# Nanobody substitutions against an EthD family reductase

The site on this EthD family reductase, from an unclassified Desulfovibrio, posed a problem of mixed chemistry. Its helices, strands and loops placed phenylalanine, methionine and proline beside polar and charged groups, so a binder had to cover greasy surface without stranding hydrogen-bonding partners. All complexes were computer models, and all outcomes were predicted from them rather than measured.

Target sequence: MALKVIISYDGTGKDRFDRGYYCKNHIPHVRRVWEPFGLLDIRPFFPGIEREAQGTICISQCVFKDKAAMEAAFAAPGTQELMDDIPNFTDLPMQAGILSAMES

Starting nanobody: QVQLQESGGGLVQPGGSLRLSCAASGLTAKNYYWSWYRQAPGKERELVATTFNYISSSQYADSVKGRFTISRDNAKNTVSLQMNSLKPEDTAVYYCNLVVPTRGGRYDYWGQGTQVTVSS

Predicted complex (target, then binder):
């Protein structure tokens, strides 16, 4: 069963977040490092008009083949390069969480 | 400035265990990661384990995988290395390392090192 992971950055509209660099540089770099370990998809979102208050200013939804794939990707040597790239687009802390769907 | 203090080294018999700890003071960054390195006499410093403060993941050198466990406590700004099934070849000075990535570079912070000796 595919596993969804949310990468998020919380802040305000005054916090630096270089959307162009993120979409054109960071996201392709994530694909290069994590796809060999089972990343199936990554999609960035920039939440809407309330960004000037404290809130989430960027979300990336990652889809991994399964939990083992996610764990292997996070442990891959190239993941350090992804973490080292964060200051090139933001000073905000990265947060990561696994999405649990409501069972119904 | 960031300062790191290691503890927990010592002399242990083969097959024994030790737990190393490292505490950071002055740490204000939100994105950073910890590593343990070791350096045996006459050898280059080598990476032993890495853990990130913001994802649940750890990396290990092949020579220690399954025997060593890196862990962190973000509330206390500490990292630990549990070393089990120790061998004479694990004898080295162990260094705590904290990395803060920056635009175009990084800050590397190092502890003074703690000696681990595995001998009969």
């Amino acid at each position: 069963m595919a596993l969804k992971v949310i990468i998020s950055y919380d802040g305000t509209g005054k916090d630096r977040f270089d959307r162009g660099y993120y979409c054109k540089n960071h996201i392709p770099h994530v694909r290069r490092v994590w796809e060999p370990f089972g990343l199936l998809d990554i999609r960035p979102f920039f939440p809407g008009i309330e960004r000037e208050a404290q809130g989430t200013i960027c979300i990336s939804q990652c889809v991994f083949k399964d939990k083992a794939a996610m764990e292997a990707a996070f442990a891959a040597p190239g993941t350090q390069e992804l973490m080292d790239d964060i200051p090139n687009f933001t000073d905000l802390p990265m947060q990561a969480g696994i999405l649990s769907a409501m069972e119904s | 400035q960031v300062q790191l203090q290691e503890s927990g080294g010592g002399l242990v018999q083969p097959g024994g265990s030790l737990r190393l700890s490292c505490a950071a003071s002055g740490l204000t960054a939100k994105n950073y990661y910890w590593s343990w390195y070791r350096q045996a006499p006459g050898k280059e410093r080598e990476l032993v384990a890495t853990t990130f403060n913001y994802i649940s993941s750890s990396q290990y050198a092949d020579s220690v995988k399954g025997r060593f466990t890196i862990s962190r406590d973000n509330a206390k700004n500490t990292v630990s290395l549990q070393m089990n099934s120790l061998k004479p070849e694990d004898t080295a000075v162990y260094y705590c390392n904290l990395v803060v990535p920056t635009r175009g570079g990084r800050y590397d912070y190092w502890g003074q090192g703690t000696q681990v000796t595995v001998s009969s």

Residues are numbered sequentially along each chain, not by an antibody scheme. Every substitution was in the binder and was made on the parent, the best design up to that point.

Variant 1. S57A changed a CDR2 serine that lay against target F74 and hydrogen-bonded to its backbone. It was predicted to be advantageous and became the parent. Alanine gave up the bond but kept the contact, suggesting that a small nonpolar group suited this spot.

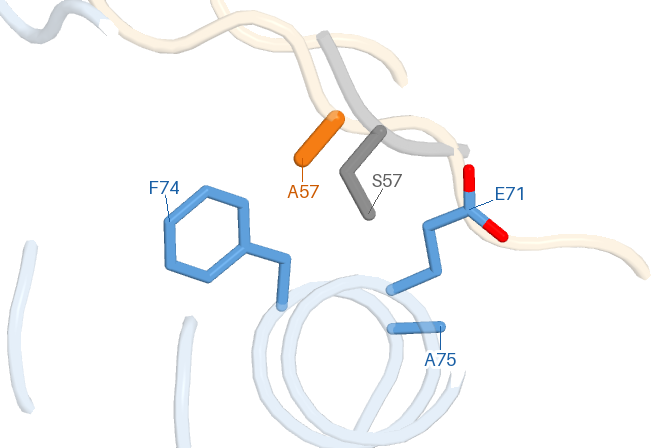
S57A beside target E71, F74 and A75, with the old side chain gray, the new one orange and target residues blue. These views use one predicted model apiece and draw its polar contacts as dashes; only those that persist from model to model count as bonds in the text.

Variant 2. K30Y, Y54F and T102V altered binder residues that touched target P93, met M83 and M94, and grazed P87, respectively. The set gave a predicted gain and was carried forward. Those contacts persisted, while binder T50 gained a hydrogen bond to target Q80 and binder I55 left target M94. Less polar side chains plausibly suited the prolines and methionines, though no substitution was isolated.

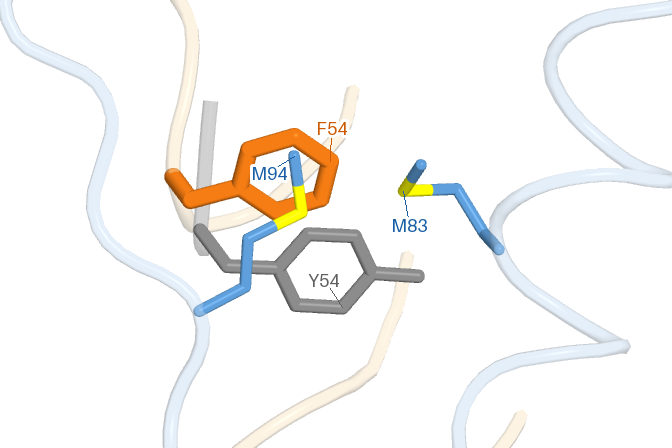
Y54F beside target M83 and M94.

Variant 3. T50S, F52L and P101S replaced the threonine bonded to target Q80, the ring against T79, Q80 and M83, and the proline against D84 and P87. A large predicted loss followed. The binder could not be placed reliably, perhaps because the smaller side chains covered too little surface.

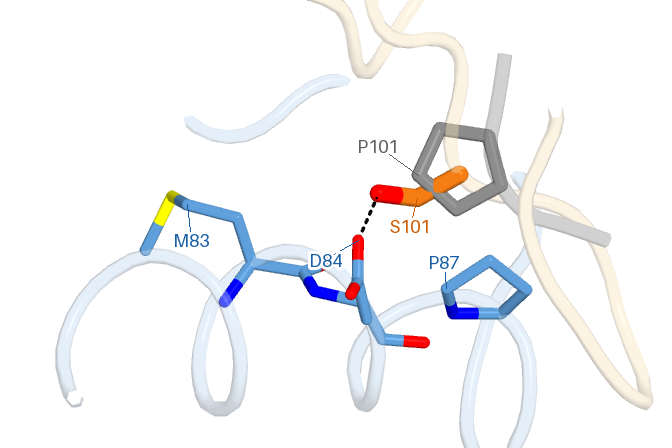
P101S beside target M83, D84 and P87.

Variant 4. Y30F and N31H changed CDR1 residues on target P93; binder N31 also touched target I86 and bonded to the L92 and M94 backbone. R103I removed an arginine against target P87 and the like-charged R16. The variant underperformed badly in silico. The CDR1 contacts survived and isoleucine kept P87 while leaving R16, so the contacts offered little explanation.

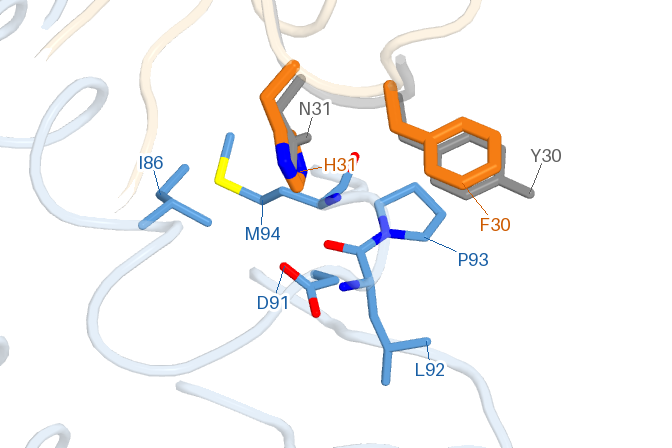
N31H and Y30F beside target I86, D91, L92, P93 and M94.

Variant 5. F52I, A57R and R103Q replaced the ring on the target's Q80 helix, the methyl on F74 and the arginine near R16. They were predicted to be highly deleterious, leaving no dependable model. Losing the ring or crowding F74 could have been responsible.

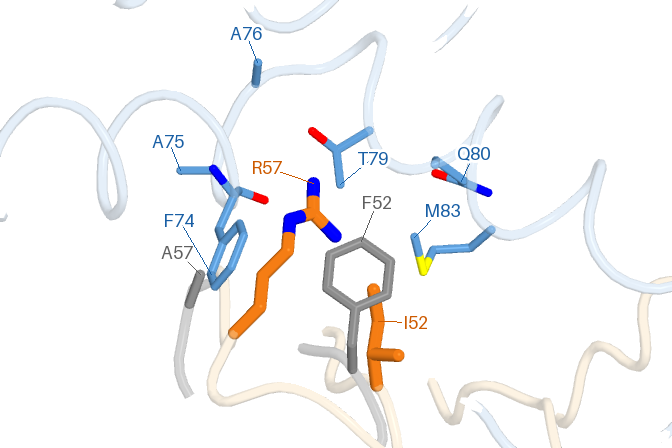
F52I and A57R beside target F74, A75, A76, T79, Q80 and M83.

Variant 6. Y30I, P101F and R103Y changed the binder's contacts with target P93, with D84 and P87, and with R16 and P87. The predicted loss was severe, and no clear binding arrangement emerged. The new CDR3 rings may have been hard to accommodate together.

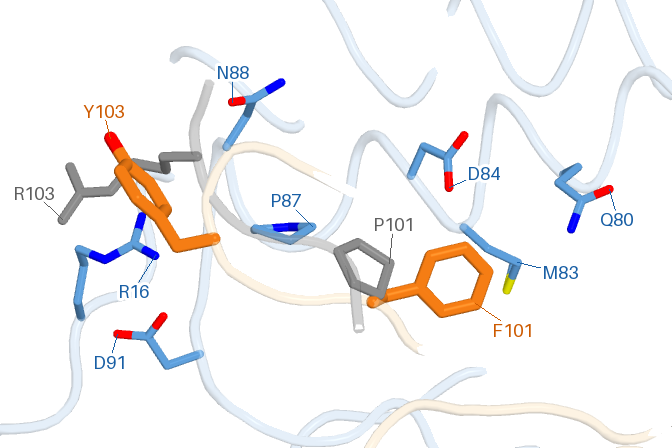
R103Y and P101F near target R16, D84, P87 and D91.

Variant 7. I55L, V99R and P101L altered an isoleucine on target F74, a valine with no stable contact, and the proline on D84 and P87. The combination outperformed the parent in silico and replaced it. Binder L55 reached target F74, A96 and I98, binder R99 formed a salt bridge with target D84, and binder L101 kept P87. Binder F54 added target F74 and A96, and binder N31 bonded to the target D91 backbone, while binder Q59 lost its backbone bond to target A75. Wider nonpolar coverage and charge pairing probably contributed, in unknown shares.

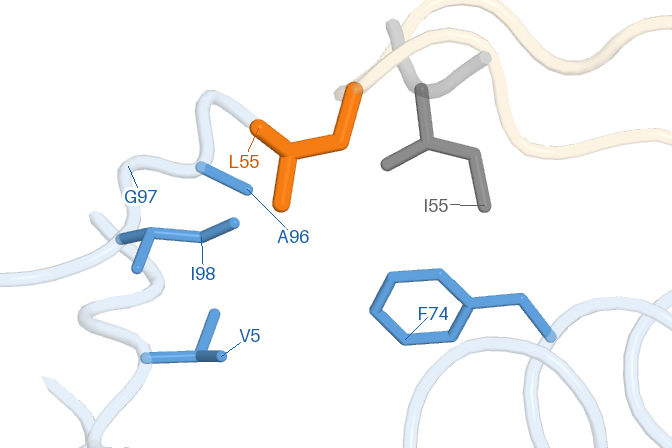
I55L beside target V5, F74, A96, G97 and I98.

Variant 8. A57G alone removed the methyl resting on target F74. This was predicted to be very damaging. Glycine made no lasting contact, binder F54 lost target F74 and A96, and binder L55 traded target A96 for M83. The methyl, or alanine's stiffer backbone, probably held CDR2 in place.

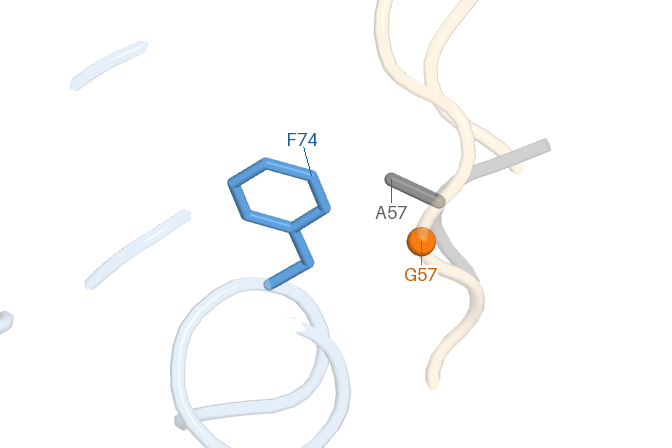
A57G beside target F74.

Variant 9. Y30N, Y33F and S58W changed the ring on target P93, a tyrosine that touched M83 and hydrogen-bonded to Q80 and D84, and a serine skimming F74 and A75. The result was a steep predicted loss, with the binder's placement unresolved. Removing the bonding hydroxyl was one plausible cause, and tryptophan's bulk another.

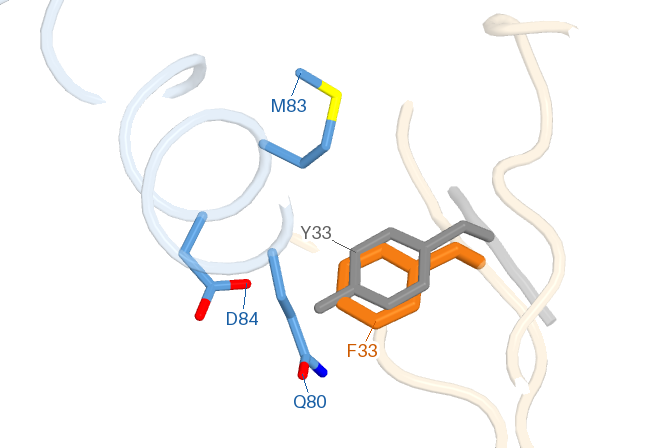
Y33F beside target Q80, M83 and D84.

Variant 10. Y33R, Q59N and L101I replaced that same bonding tyrosine, a glutamine touching target A75 and bonded to the A76 backbone, and the leucine on P87. The variant fell far below the parent in silico and yielded no trustworthy complex. Arginine could in principle pair with target D84, but may have been a poor substitute for the ring.

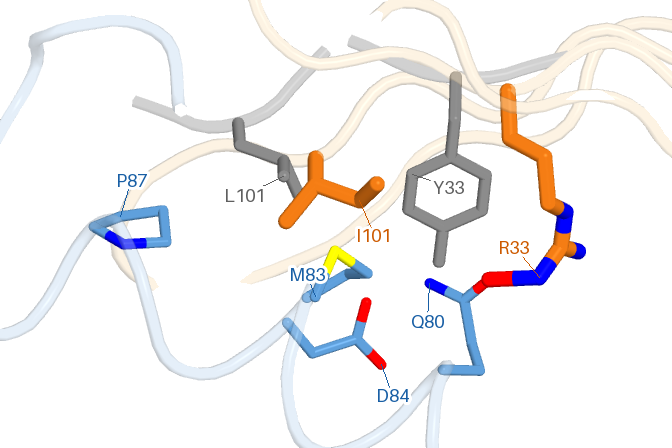
L101I and Y33R beside target Q80, M83, D84 and P87.

Variant 11. Y30F, F52L and F54Y altered the rings on target P93, on the Q80 helix, and on the F74, M83, M94 and A96 patch. Together they were predicted to be strongly deleterious. Binder L52 kept only target T79, and binder Y54 left target F74 and A96 while gaining P93. Other new contacts, including binder F30 with target L92, apparently could not offset the poorer CDR2 fit.

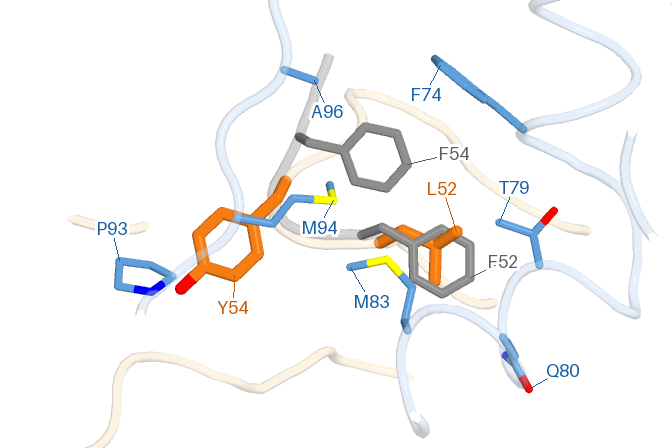
F54Y and F52L beside target F74, T79, Q80, M83, P93, M94 and A96.

Variant 12. F52N by itself replaced the ring against target T79, Q80 and M83. It produced a major predicted loss and no settled binding geometry. A short polar amide probably could not cover the helix as the ring had.

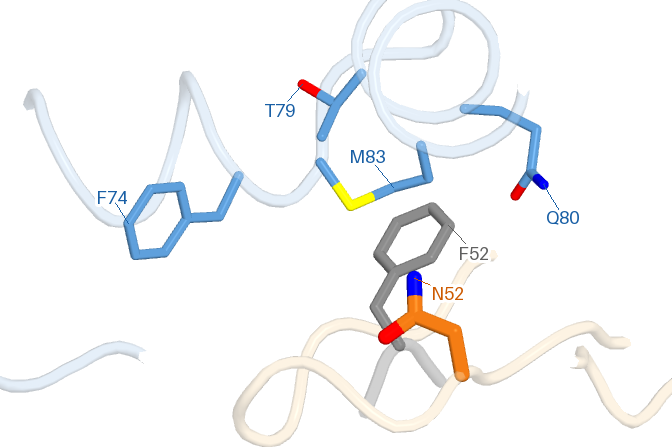
F52N beside target F74, T79, Q80 and M83.

Variant 13. F52Y, A57G and V102P changed that ring, the methyl on target F74, and a valine brushing P87 and D91. The variant underperformed in silico. Binder Y52 kept the helix contacts and bonded to the target Q80 backbone, while the proline stayed peripheral. As in variant 8, glycine lost target F74 and binder F54 lost F74 and A96, making A57G the likeliest liability.

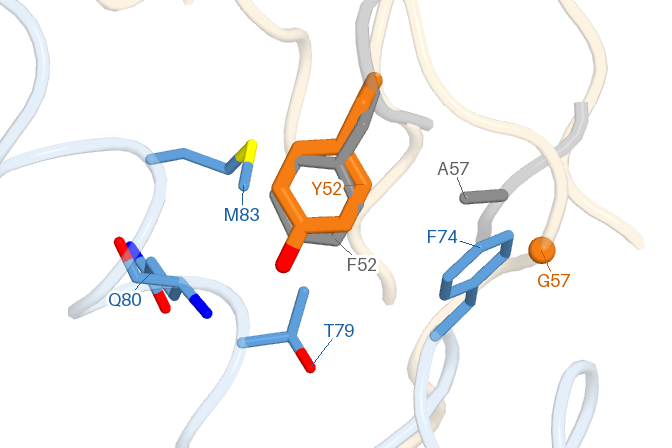
F52Y and A57G beside target F74, T79, Q80 and M83.

Variant 14. Y33W, F52W and F54H exchanged the rings bonded to target Q80 and D84, lying along the Q80 helix, and covering the methionines. They were predicted to be severely damaging, and the model could not position the binder with confidence. Aromaticity alone seemed insufficient; ring size and polarity probably mattered too.

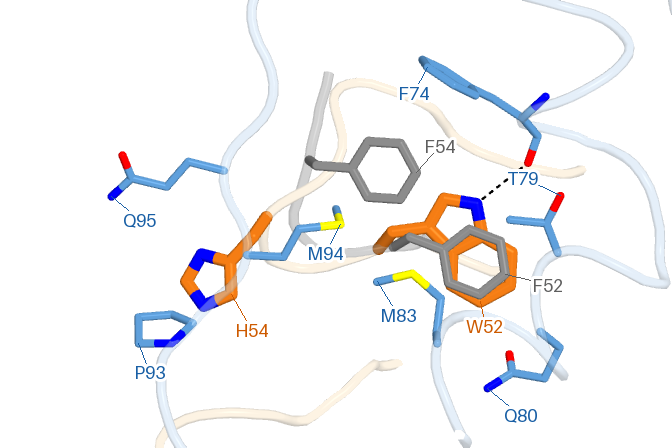
F54H and F52W near target F74, Q80, M83 and M94.

Variant 15. F52Y alone added a hydroxyl to the ring on target T79, Q80 and M83. It was predicted to be beneficial and became the parent. Tyrosine kept those contacts and bonded to the Q80 backbone, although binder Q59 lost its bond to target A76. The hydroxyl likely added a polar anchor without sacrificing coverage.

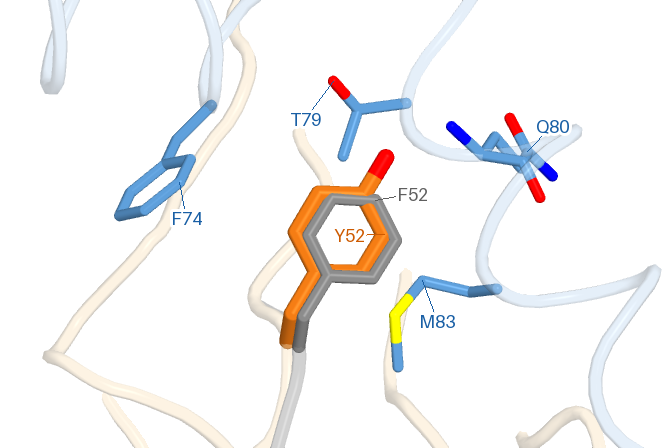
F52Y beside target F74, T79, Q80 and M83.

Variant 16. Y52K, F54Y and R103V replaced the tyrosine bonded to target Q80, the ring on the nonpolar patch and the arginine against R16. A heavy predicted loss resulted, without a credible complex. Any relief of charge repulsion may have been outweighed by the CDR2 changes.

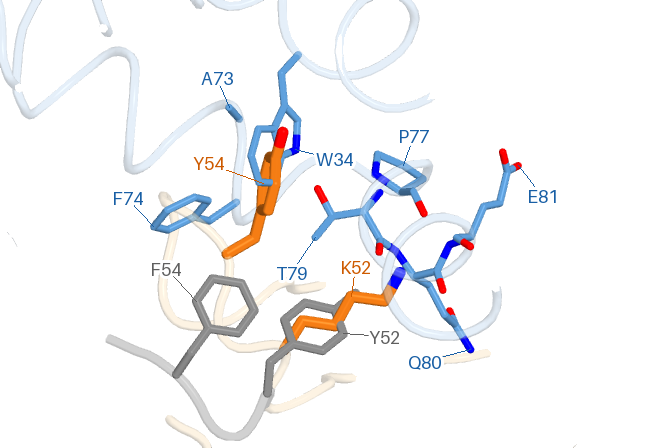
F54Y and Y52K laid onto the parent's pose, near target F74, P77, T79 and Q80.

Variant 17. Y52Q alone removed the tyrosine that lay along the target helix and bonded to the Q80 backbone. It was predicted to be highly damaging and left the binder's position uncertain. Glutamine could donate a hydrogen bond but, like asparagine, lacked the broad face that this spot seemed to need.

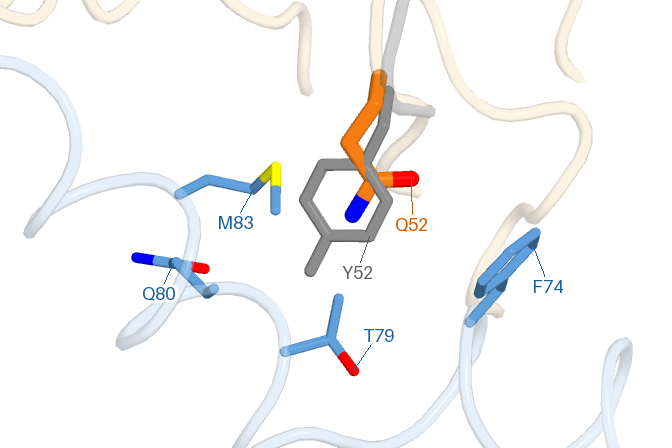
Y52Q beside target F74, T79, Q80 and M83.

The best design was variant 15, carrying K30Y, F52Y, Y54F, I55L, S57A, V99R, P101L and T102V. It far outperformed the start in silico, although its predicted interface was only moderately confident.

Final sequence: QVQLQESGGGLVQPGGSLRLSCAASGLTAYNYYWSWYRQAPGKERELVATTYNFLSASQYADSVKGRFTISRDNAKNTVSLQMNSLKPEDTAVYYCNLRVLVRGGRYDYWGQGTQVTVSS

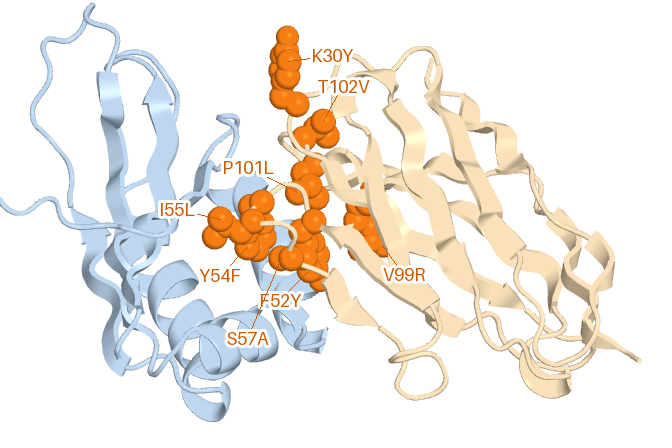
The whole final complex, with the target pale blue, the binder pale orange and side chains differing from the start as orange spheres.

The predictions most clearly favored tyrosine at binder position 52, covering target T79, Q80 and M83 while bonding to the backbone, and alanine at position 57 against target F74. With support only from combined substitutions, they favored nonpolar binder F54 and L55 over the target's F74, M83, M94, A96 and I98 patch, and binder R99 opposite target D84. Binder Y30 and L101 covered target P93 and P87, while the original binder N31 and Y33 supplied hydrogen bonds to the target's D91 and L92 backbone and to Q80 and D84.

The predictions argued against glycine at binder position 57 and amides at 52, and less directly against other nonaromatic residues at 52 or more polar rings at 54. Binder R103 beside target R16 remained an open question, because it was only ever replaced alongside other substitutions, always with a predicted loss.